# Mutating a nanobody against an XRE family regulator

A tyrosine in a loop of the target offered a binder both an aromatic ring to lean on and a hydroxyl for hydrogen bonding. The target was a DNA-binding XRE family transcriptional regulator from Betaproteobacteria, and the binder was a nanobody (VHH). All structures and binding effects described here were computed, and none was measured.

Target sequence: MDKNEQRLKMIGASIKRKREETGYTQKLVAEHLDITEKTYSEYERGKTQPPLLKLIAIAEFFECRLDELLVGISPAPDDQAQHIASLLHGLKRADRHHIVKIVEKIVLIAKGKIKVDT

Starting nanobody: EVQLVESGGRLVRTGGSLRLSCAASGSTFSIKRVGWFRQAPGKEREVVALIEMEDGRTWHADFVKGRFTISRDNAKNTVYLQMNSLKPEDTAVYYCAAAVPGRYGPYWGQGTQVTVSS

The predicted pose of the binder on its target:
Amino acid sequence: MDKNEQRLKMIGASIKRKREETGYTQKLVAEHLDITEKTYSEYERGKTQPPLLKLIAIAEFFECRLDELLVGISPAPDDQAQHIASLLHGLKRADRHHIVKIVEKIVLIAKGKIKVDT
Amino acid sequence: EVQLVESGGRLVRTGGSLRLSCAASGSTFSIKRVGWFRQAPGKEREVVALIEMEDGRTWHADFVKGRFTISRDNAKNTVYLQMNSLKPEDTAVYYCAAAVPGRYGPYWGQGTQVTVSS
């Protein structure tokens, strides 16, 4: 599966999850979007790329941010935080503590909150 | 926060009528959409009707079209479901739900029982 097929599957899964949380049917959502139920089903299954304005309309209908439909596609902070957490899981507590302190300093430097000592 | 209280459910004969009420309290100005759902014993909860609070647009499921009508009284912060030509298949607990921006999932009421006898 190429990278764009994976992206469409992940977008579709996020759309489906949002719909299931509301209890709405695919037919209801499709009617609100002025598209066929088949087309909407293809969006959820990652078979058809939603046009950008339809993706925005979907987010608006579910009262969510657009980036909540893009989970796992870009390096979102939540995805990166989960990755960091998994890397730390196998470490001893002392080593984990040291790494956390280093990350804190790097973040402060990146934000311009502190300067590196010369 | 939003609180919803359903009322009006009772026993009626086939062919009868009921009006259900969904009274909202709390931060009601933030409600974007209200829906009626129903759940019969051993079945999945299903959407019956929706109303958009900003423009009053409605949607009704095919199995209730021509029989049920969703409406609102903004002065009372209340949404109604007028149920006509009731059938035994309409027997269920009826819930209202309010969609609010930024909330994961809608606010739900506790439900009101509707029983339609032969």

Residues are numbered sequentially along each chain, without an antibody numbering scheme. Every mutation was made in the binder, on the best design so far.

In the starting model, that tyrosine, target Y24, was hydrogen bonded to binder R33 and lay against binder F37 and L50. Nearby, binder V47, L50 and W59 gathered around target L28. Binder W59 also formed a hydrogen bond with target E31, and binder D62 a salt bridge with target K27. Elsewhere, binder K32, R33 and Y104 met target E63, F61 and E21, respectively.

## Step 1: L50G

L50G, in CDR2, was predicted to weaken binding. The leucine had rested against target Y24 and L28, whereas the glycine variant could not be placed reliably. Removing the side chain probably left a hollow in this nonpolar patch, and the starting design was kept.

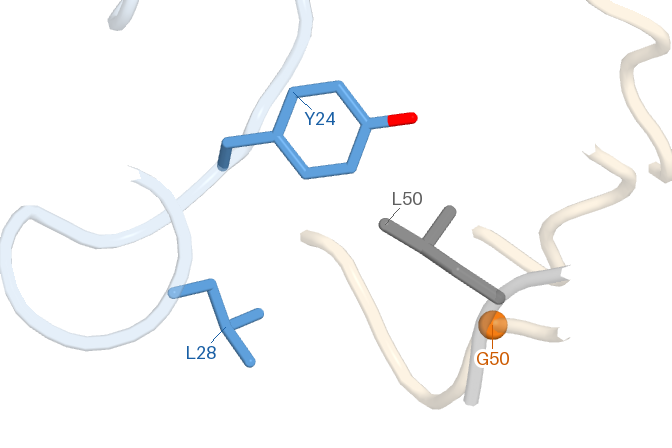
L50G is shown beside target Y24 and L28, with the old side chain gray, the new residue orange and the target's residues blue. Here and below, any dashes link polar atoms that lie close in one sampled model; only those that persist from model to model count as bonds in the text.

## Step 2: R33T

The calculation was indifferent to R33T, in CDR1. Arginine had lain against target F61 and hydrogen bonded to its backbone and to target Y24. With threonine, the nanobody took a different pose, in which this position touched target V71. The tie therefore did not show that threonine could do arginine's job, and R33 stayed.

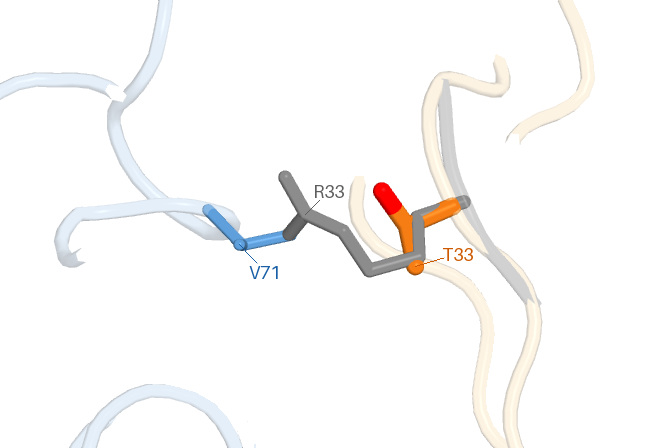
R33T is shown with target V71, the old binder laid onto the new pose.

## Step 3: R33K

R33K was disfavored by the calculation and dropped. No dependable pose replaced the one in which arginine had engaged target Y24 and F61. Lysine preserved the positive charge, so the original arrangement likely relied on arginine's flat guanidinium group and its multiple hydrogen bond donors.

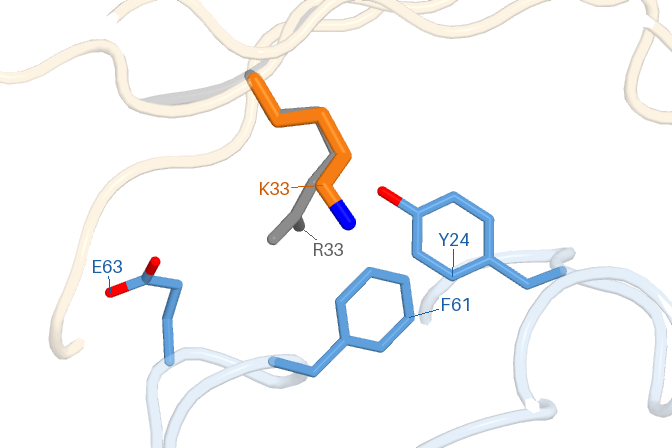
The R33K variant is laid onto the earlier pose beside target Y24, F61 and E63.

## Step 4: P106L

P106L, in CDR3, was predicted to strengthen binding and became the best design so far. Proline had only grazed target E21, and leucine just brushed target Y24 and E63. However, the pose shifted: binder K32 gained a salt bridge with target E63, binder A99 and Y104 settled against the same glutamate, and Y104 stopped packing against target E21. The benefit seemed to come from this repositioning, perhaps allowed by freeing the backbone from proline's ring.

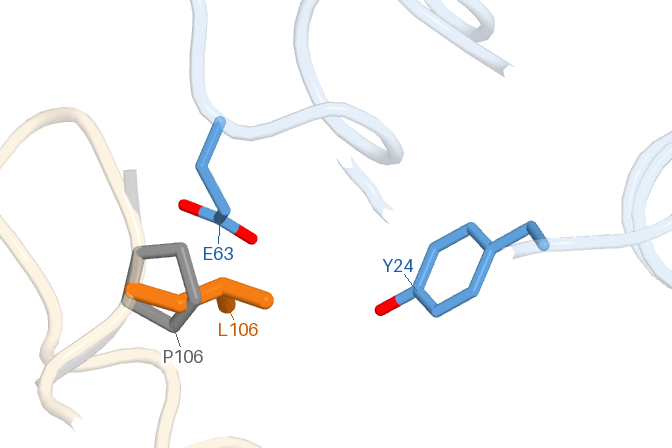
P106L is shown with target Y24 and E63, the old binder laid onto the new pose.

## Step 5: R103K

Predicted binding was essentially unchanged by R103K, which was not adopted. Both side chains made only glancing contact with target E63, suggesting that either basic residue suited this peripheral CDR3 position.

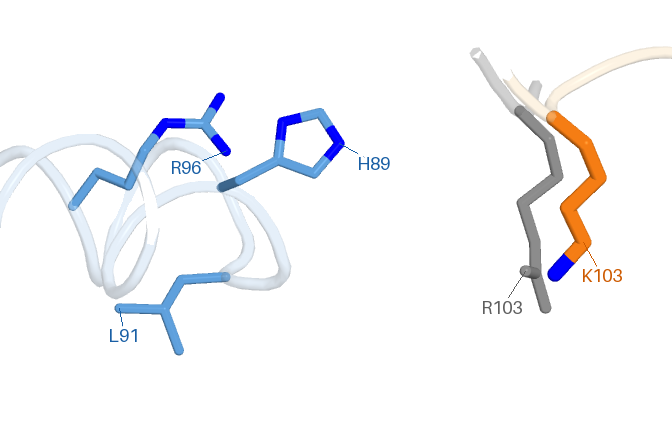
R103K is shown with target H89, L91 and R96.

## Step 6: R33N

The calculation strongly disfavored R33N. In the best design so far, arginine lay against target F61 and formed a salt bridge with target E63. Asparagine, shorter and neutral, could not supply that ion pair and probably lacked the reach for F61. The variant had no well-defined pose and was discarded.

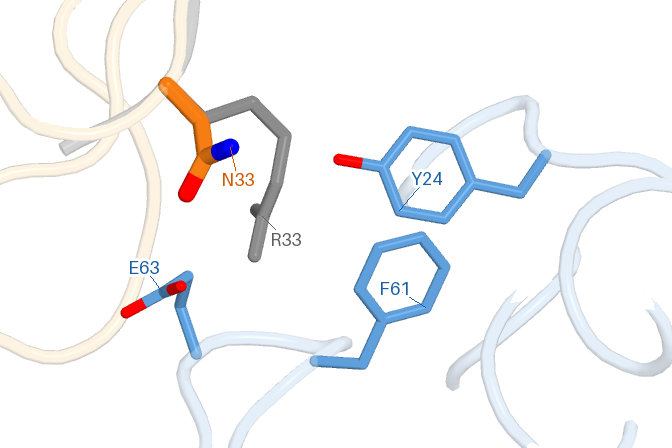
The R33N variant is laid onto the earlier pose beside target Y24, F61 and E63.

## Step 7: W59K

W59K, in CDR2, was predicted to weaken binding greatly. Tryptophan had covered target L28 while hydrogen bonding to target E31, and with lysine the placement became uncertain. Although lysine can pair with glutamate, its thin, flexible chain was probably a poor substitute for a broad ring over L28. W59 stayed.

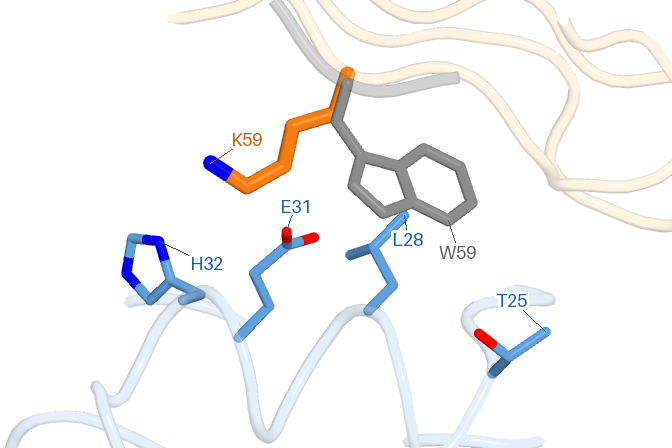
W59K is shown with target T25, L28, E31 and H32.

## Step 8: A99R

A99R, in CDR3, was heavily disfavored by the calculation and set aside. Alanine had fitted against target E63, but arginine gave no trustworthy pose. A likely explanation was lack of room, which an opposite charge nearby could not make up for.

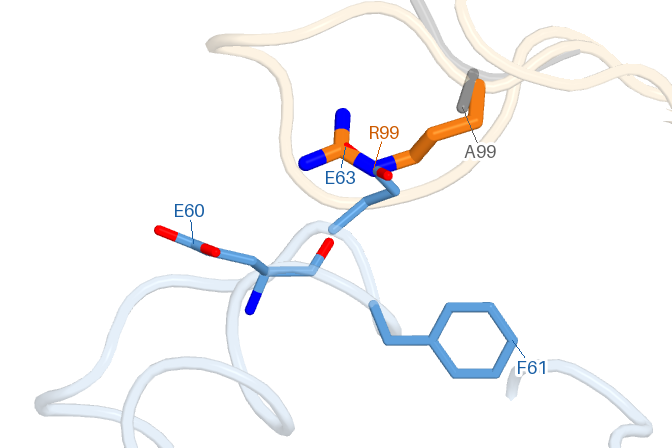
The A99R variant is laid onto the earlier pose beside target E60, F61 and E63.

## Step 9: R103L

R103L was predicted to weaken binding, so arginine remained. Leucine skimmed target E63 much as arginine had, but the salt bridge between binder R33 and that glutamate disappeared. Since lysine had been tolerated, a positive or at least polar side chain may have helped here indirectly.

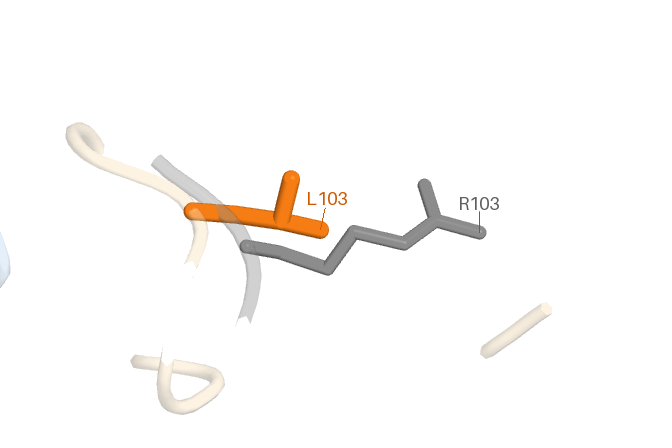
R103L is shown with the old binder laid onto the new pose and no target residue close enough to draw.

## Step 10: L50V

The calculation favored L50V, which joined P106L in the best design so far. Valine kept the contact with target L28 and gave up the one with target Y24. Binder E52 now lay against target H32 and hydrogen bonded to it, while the backbone of binder G102 bonded to target E63. In exchange, E63 lost its salt bridge with binder R33 and its packing with binder A99 and Y104. Unlike glycine, valine may have made room for this adjustment while still covering L28.

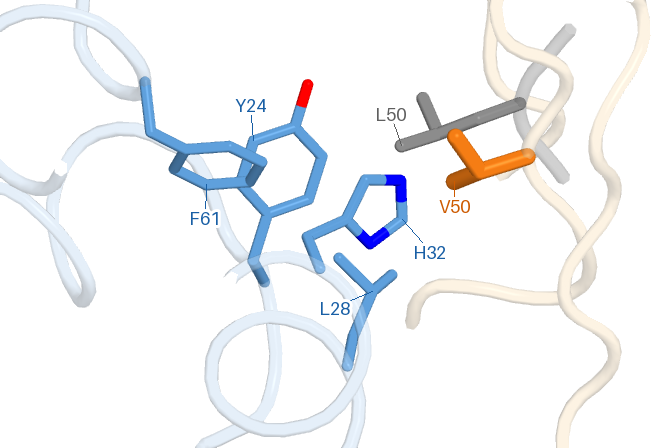
L50V is shown with target Y24, L28, H32 and F61.

## Step 11: R33I

R33I was predicted to weaken binding sharply and was rejected. Even without its salt bridge, arginine had still rested on target F61 and bonded to its backbone. Isoleucine's side chain could make no such hydrogen bond, which may explain why no convincing pose emerged.

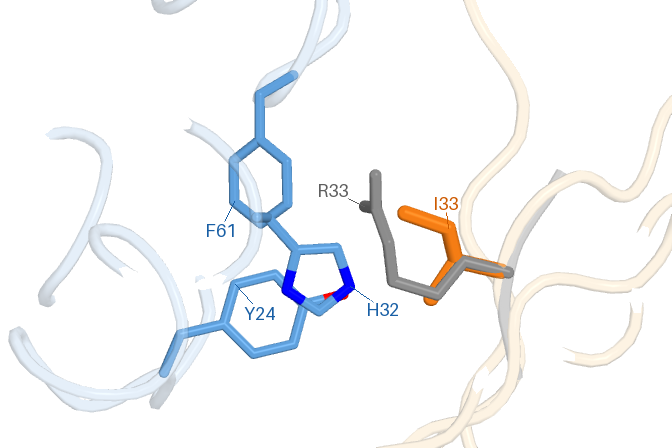
The R33I variant is laid onto the earlier pose beside target Y24, H32 and F61.

## Step 12: R33S

R33S was strongly disfavored by the calculation. Serine was probably too short to reproduce arginine's contacts with target F61, and the pose was left unresolved. R33 was retained: only threonine had matched it, in an earlier design and with a different pose.

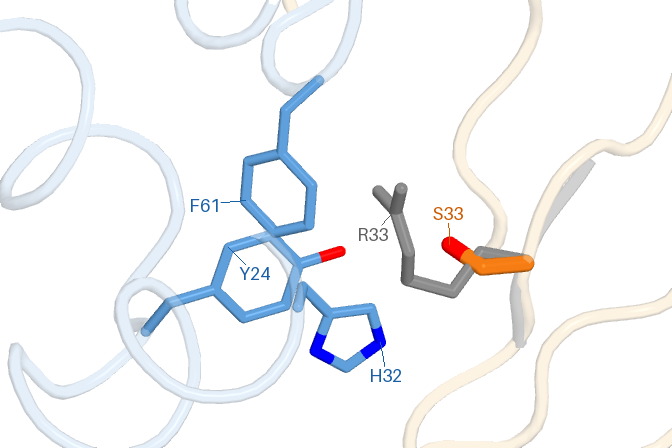
The R33S variant is laid onto the earlier pose beside target Y24, H32 and F61.

## Step 13: V100E

A large weakening of binding was predicted for V100E, in CDR3. Valine had been just within reach of target E63, and the glutamate variant found no settled position. Repulsion between the acidic side chains was a plausible cause, as was a change in loop shape. Valine was kept.

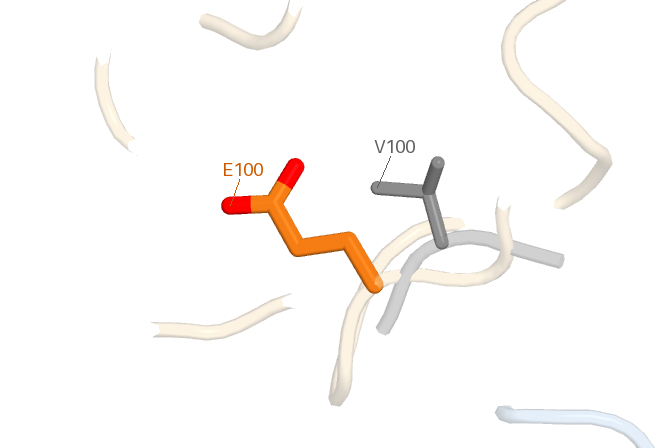
V100E is shown with no target residue close enough to draw.

## Step 14: L106T

The calculation heavily disfavored L106T, and leucine stayed. By this stage leucine was nestled against target T22 and Y24, whereas threonine scarcely reached T22. Binder G102 lost its backbone hydrogen bond to target E63, and binder Y104 lost its hold on target K18. A new hydrogen bond from binder R33 to target Y24 and contact between binder Y104 and target R65 did not compensate. The larger nonpolar side chain apparently helped to seat the rest of CDR3.

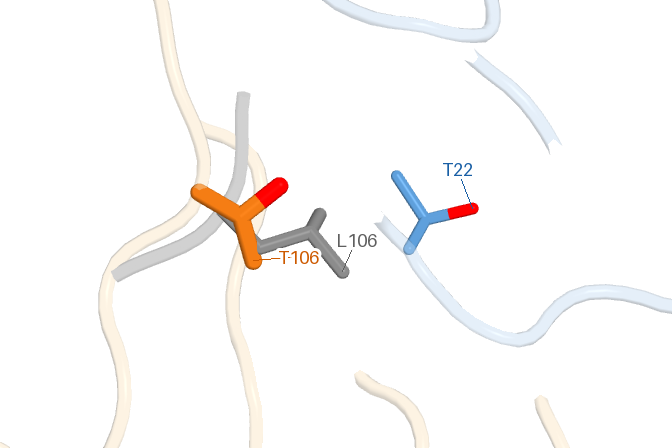
L106T is shown with target T22, the old binder laid onto the new pose.

## Step 15: G102Y

G102Y, in CDR3, was predicted to weaken binding severely and was not kept. Glycine had hydrogen bonded through its backbone to target E63, while the tyrosine variant could not be positioned with any certainty. The ring may have crowded the loop or ruled out a backbone shape that glycine allowed.

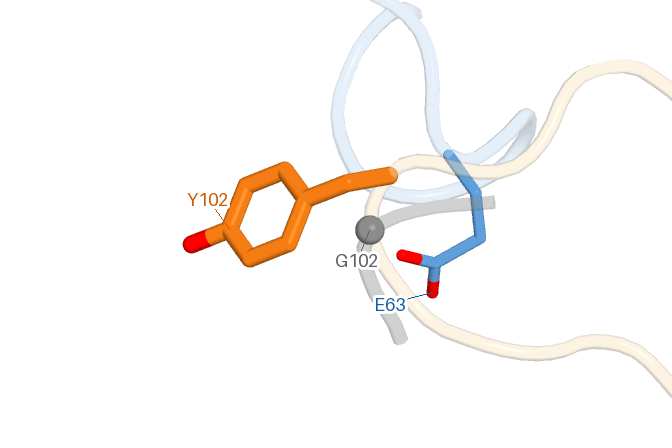
G102Y is shown with target E63.

## Step 16: R57I

R57I, in CDR2, was strongly disfavored by the calculation, and arginine remained. It had touched target E31, H32 and D34 only lightly, yet isoleucine left no reliable pose. Those faint contacts did not explain so large an effect, though lost attraction to the acidic E31 and D34 may have contributed.

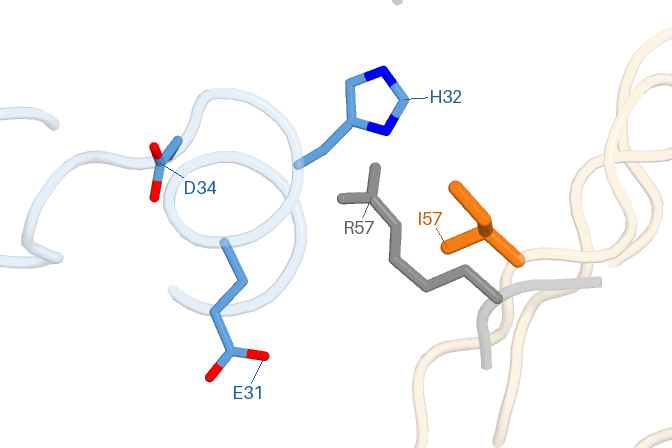
R57I is shown with target E31, H32 and D34.

## Step 17: V50W

V50W was predicted to weaken binding greatly. Valine had sat against target L28, and tryptophan, probably too bulky for that space, yielded no clear pose. Taken with glycine and leucine, this suggested that a compact nonpolar side chain fitted best, and V50 was kept.

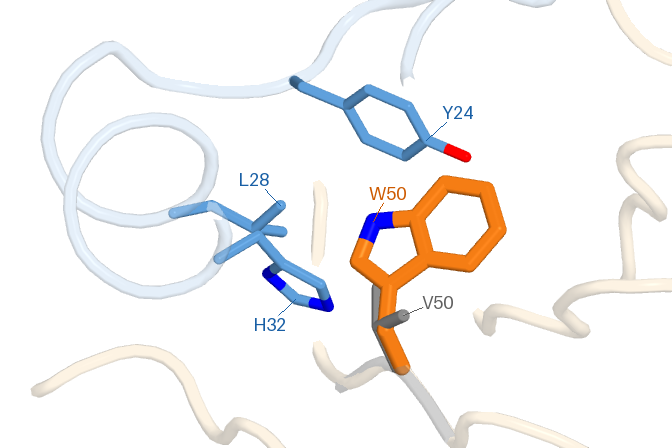
The V50W variant is laid onto the earlier pose beside target Y24, L28 and H32.

## Step 18: Y104F

Y104F, in CDR3, was favored by the calculation and entered the best design so far. Removing the hydroxyl cost hydrogen bonds to target E21 and the backbone of target K18. However, the ring still lay among target K18, E21, F62 and C64 and now met T22 as well, and the backbone-to-backbone hydrogen bond with target E63 survived. A buried hydroxyl must shed its water, and here its bonds may not have repaid that cost.

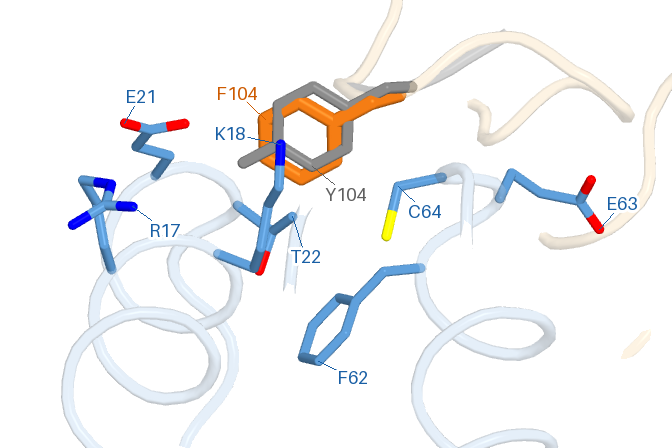
Y104F is shown with target R17, K18, E21, T22, F62, E63 and C64.

## Step 19: F29S

F29S, in CDR1, was predicted to weaken binding and was dropped. Neither residue made a lasting contact with the target, so the interface offered no explanation. Phenylalanine may have supported the loop from within the nanobody.

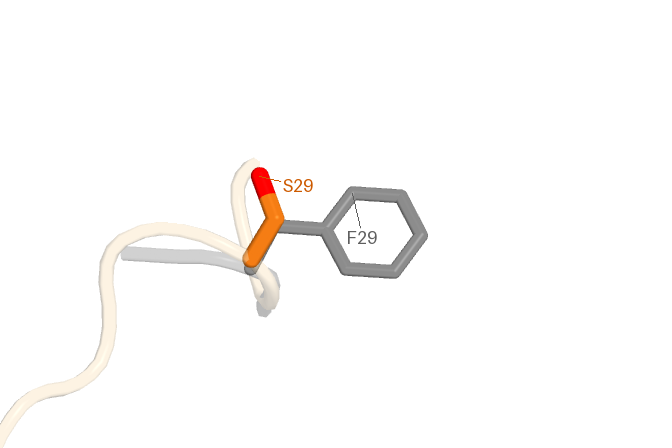
F29S is shown with no target residue close enough to draw.

## The best design: L50V+Y104F+P106L

The calculation favored L50V+Y104F+P106L over the starting nanobody by a wide margin, and its interface was predicted with confidence.

Final sequence: EVQLVESGGRLVRTGGSLRLSCAASGSTFSIKRVGWFRQAPGKEREVVAVIEMEDGRTWHADFVKGRFTISRDNAKNTVYLQMNSLKPEDTAVYYCAAAVPGRFGLYWGQGTQVTVSS

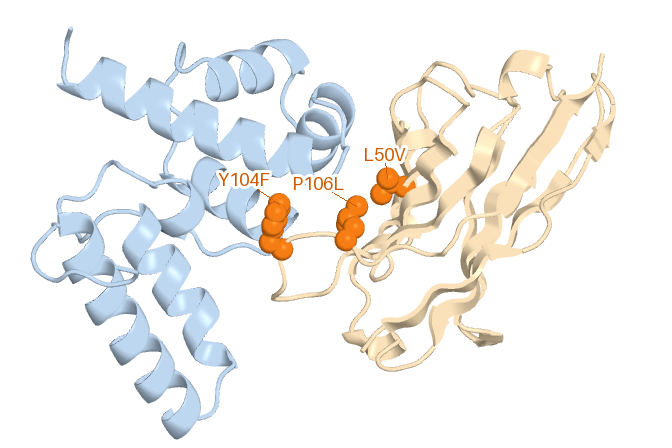
The whole final complex is shown with the target pale blue, the binder pale orange and the side chains changed by L50V+Y104F+P106L as orange spheres.

## What this target wanted from a binder

The predictions favored nonpolar side chains over neighboring patches of the target. In CDR3, binder F104 placed an aromatic ring among target K18, E21, T22, F62 and C64, while binder L106 covered target T22 and Y24. Binder F37 lay against target G23 and Y24, and binder V47, V50 and W59 enclosed target L28, with a compact side chain preferred at position 50 and a broad ring at 59.

Polar contacts completed the modelled interface. Target E63 formed a salt bridge with binder K32 and hydrogen bonds with the backbones of binder G102 and F104. Binder R33 reached the backbone of target F61, and no replacement improved on it. Binder E52 and W59 hydrogen bonded to target H32 and E31, respectively, while binder R57 and D62 formed salt bridges with target D34 and K27.

The predictions argued against bulk at binder positions 99 and 102, an acid at 100, and either glycine or tryptophan at 50. They also disfavored trading the positive charge at 57 or 103 for a nonpolar chain, or replacing F29, W59 or L106 with the polar residues tried. The favored mutations all introduced nonpolar side chains, and they seemed to help by improving the fit.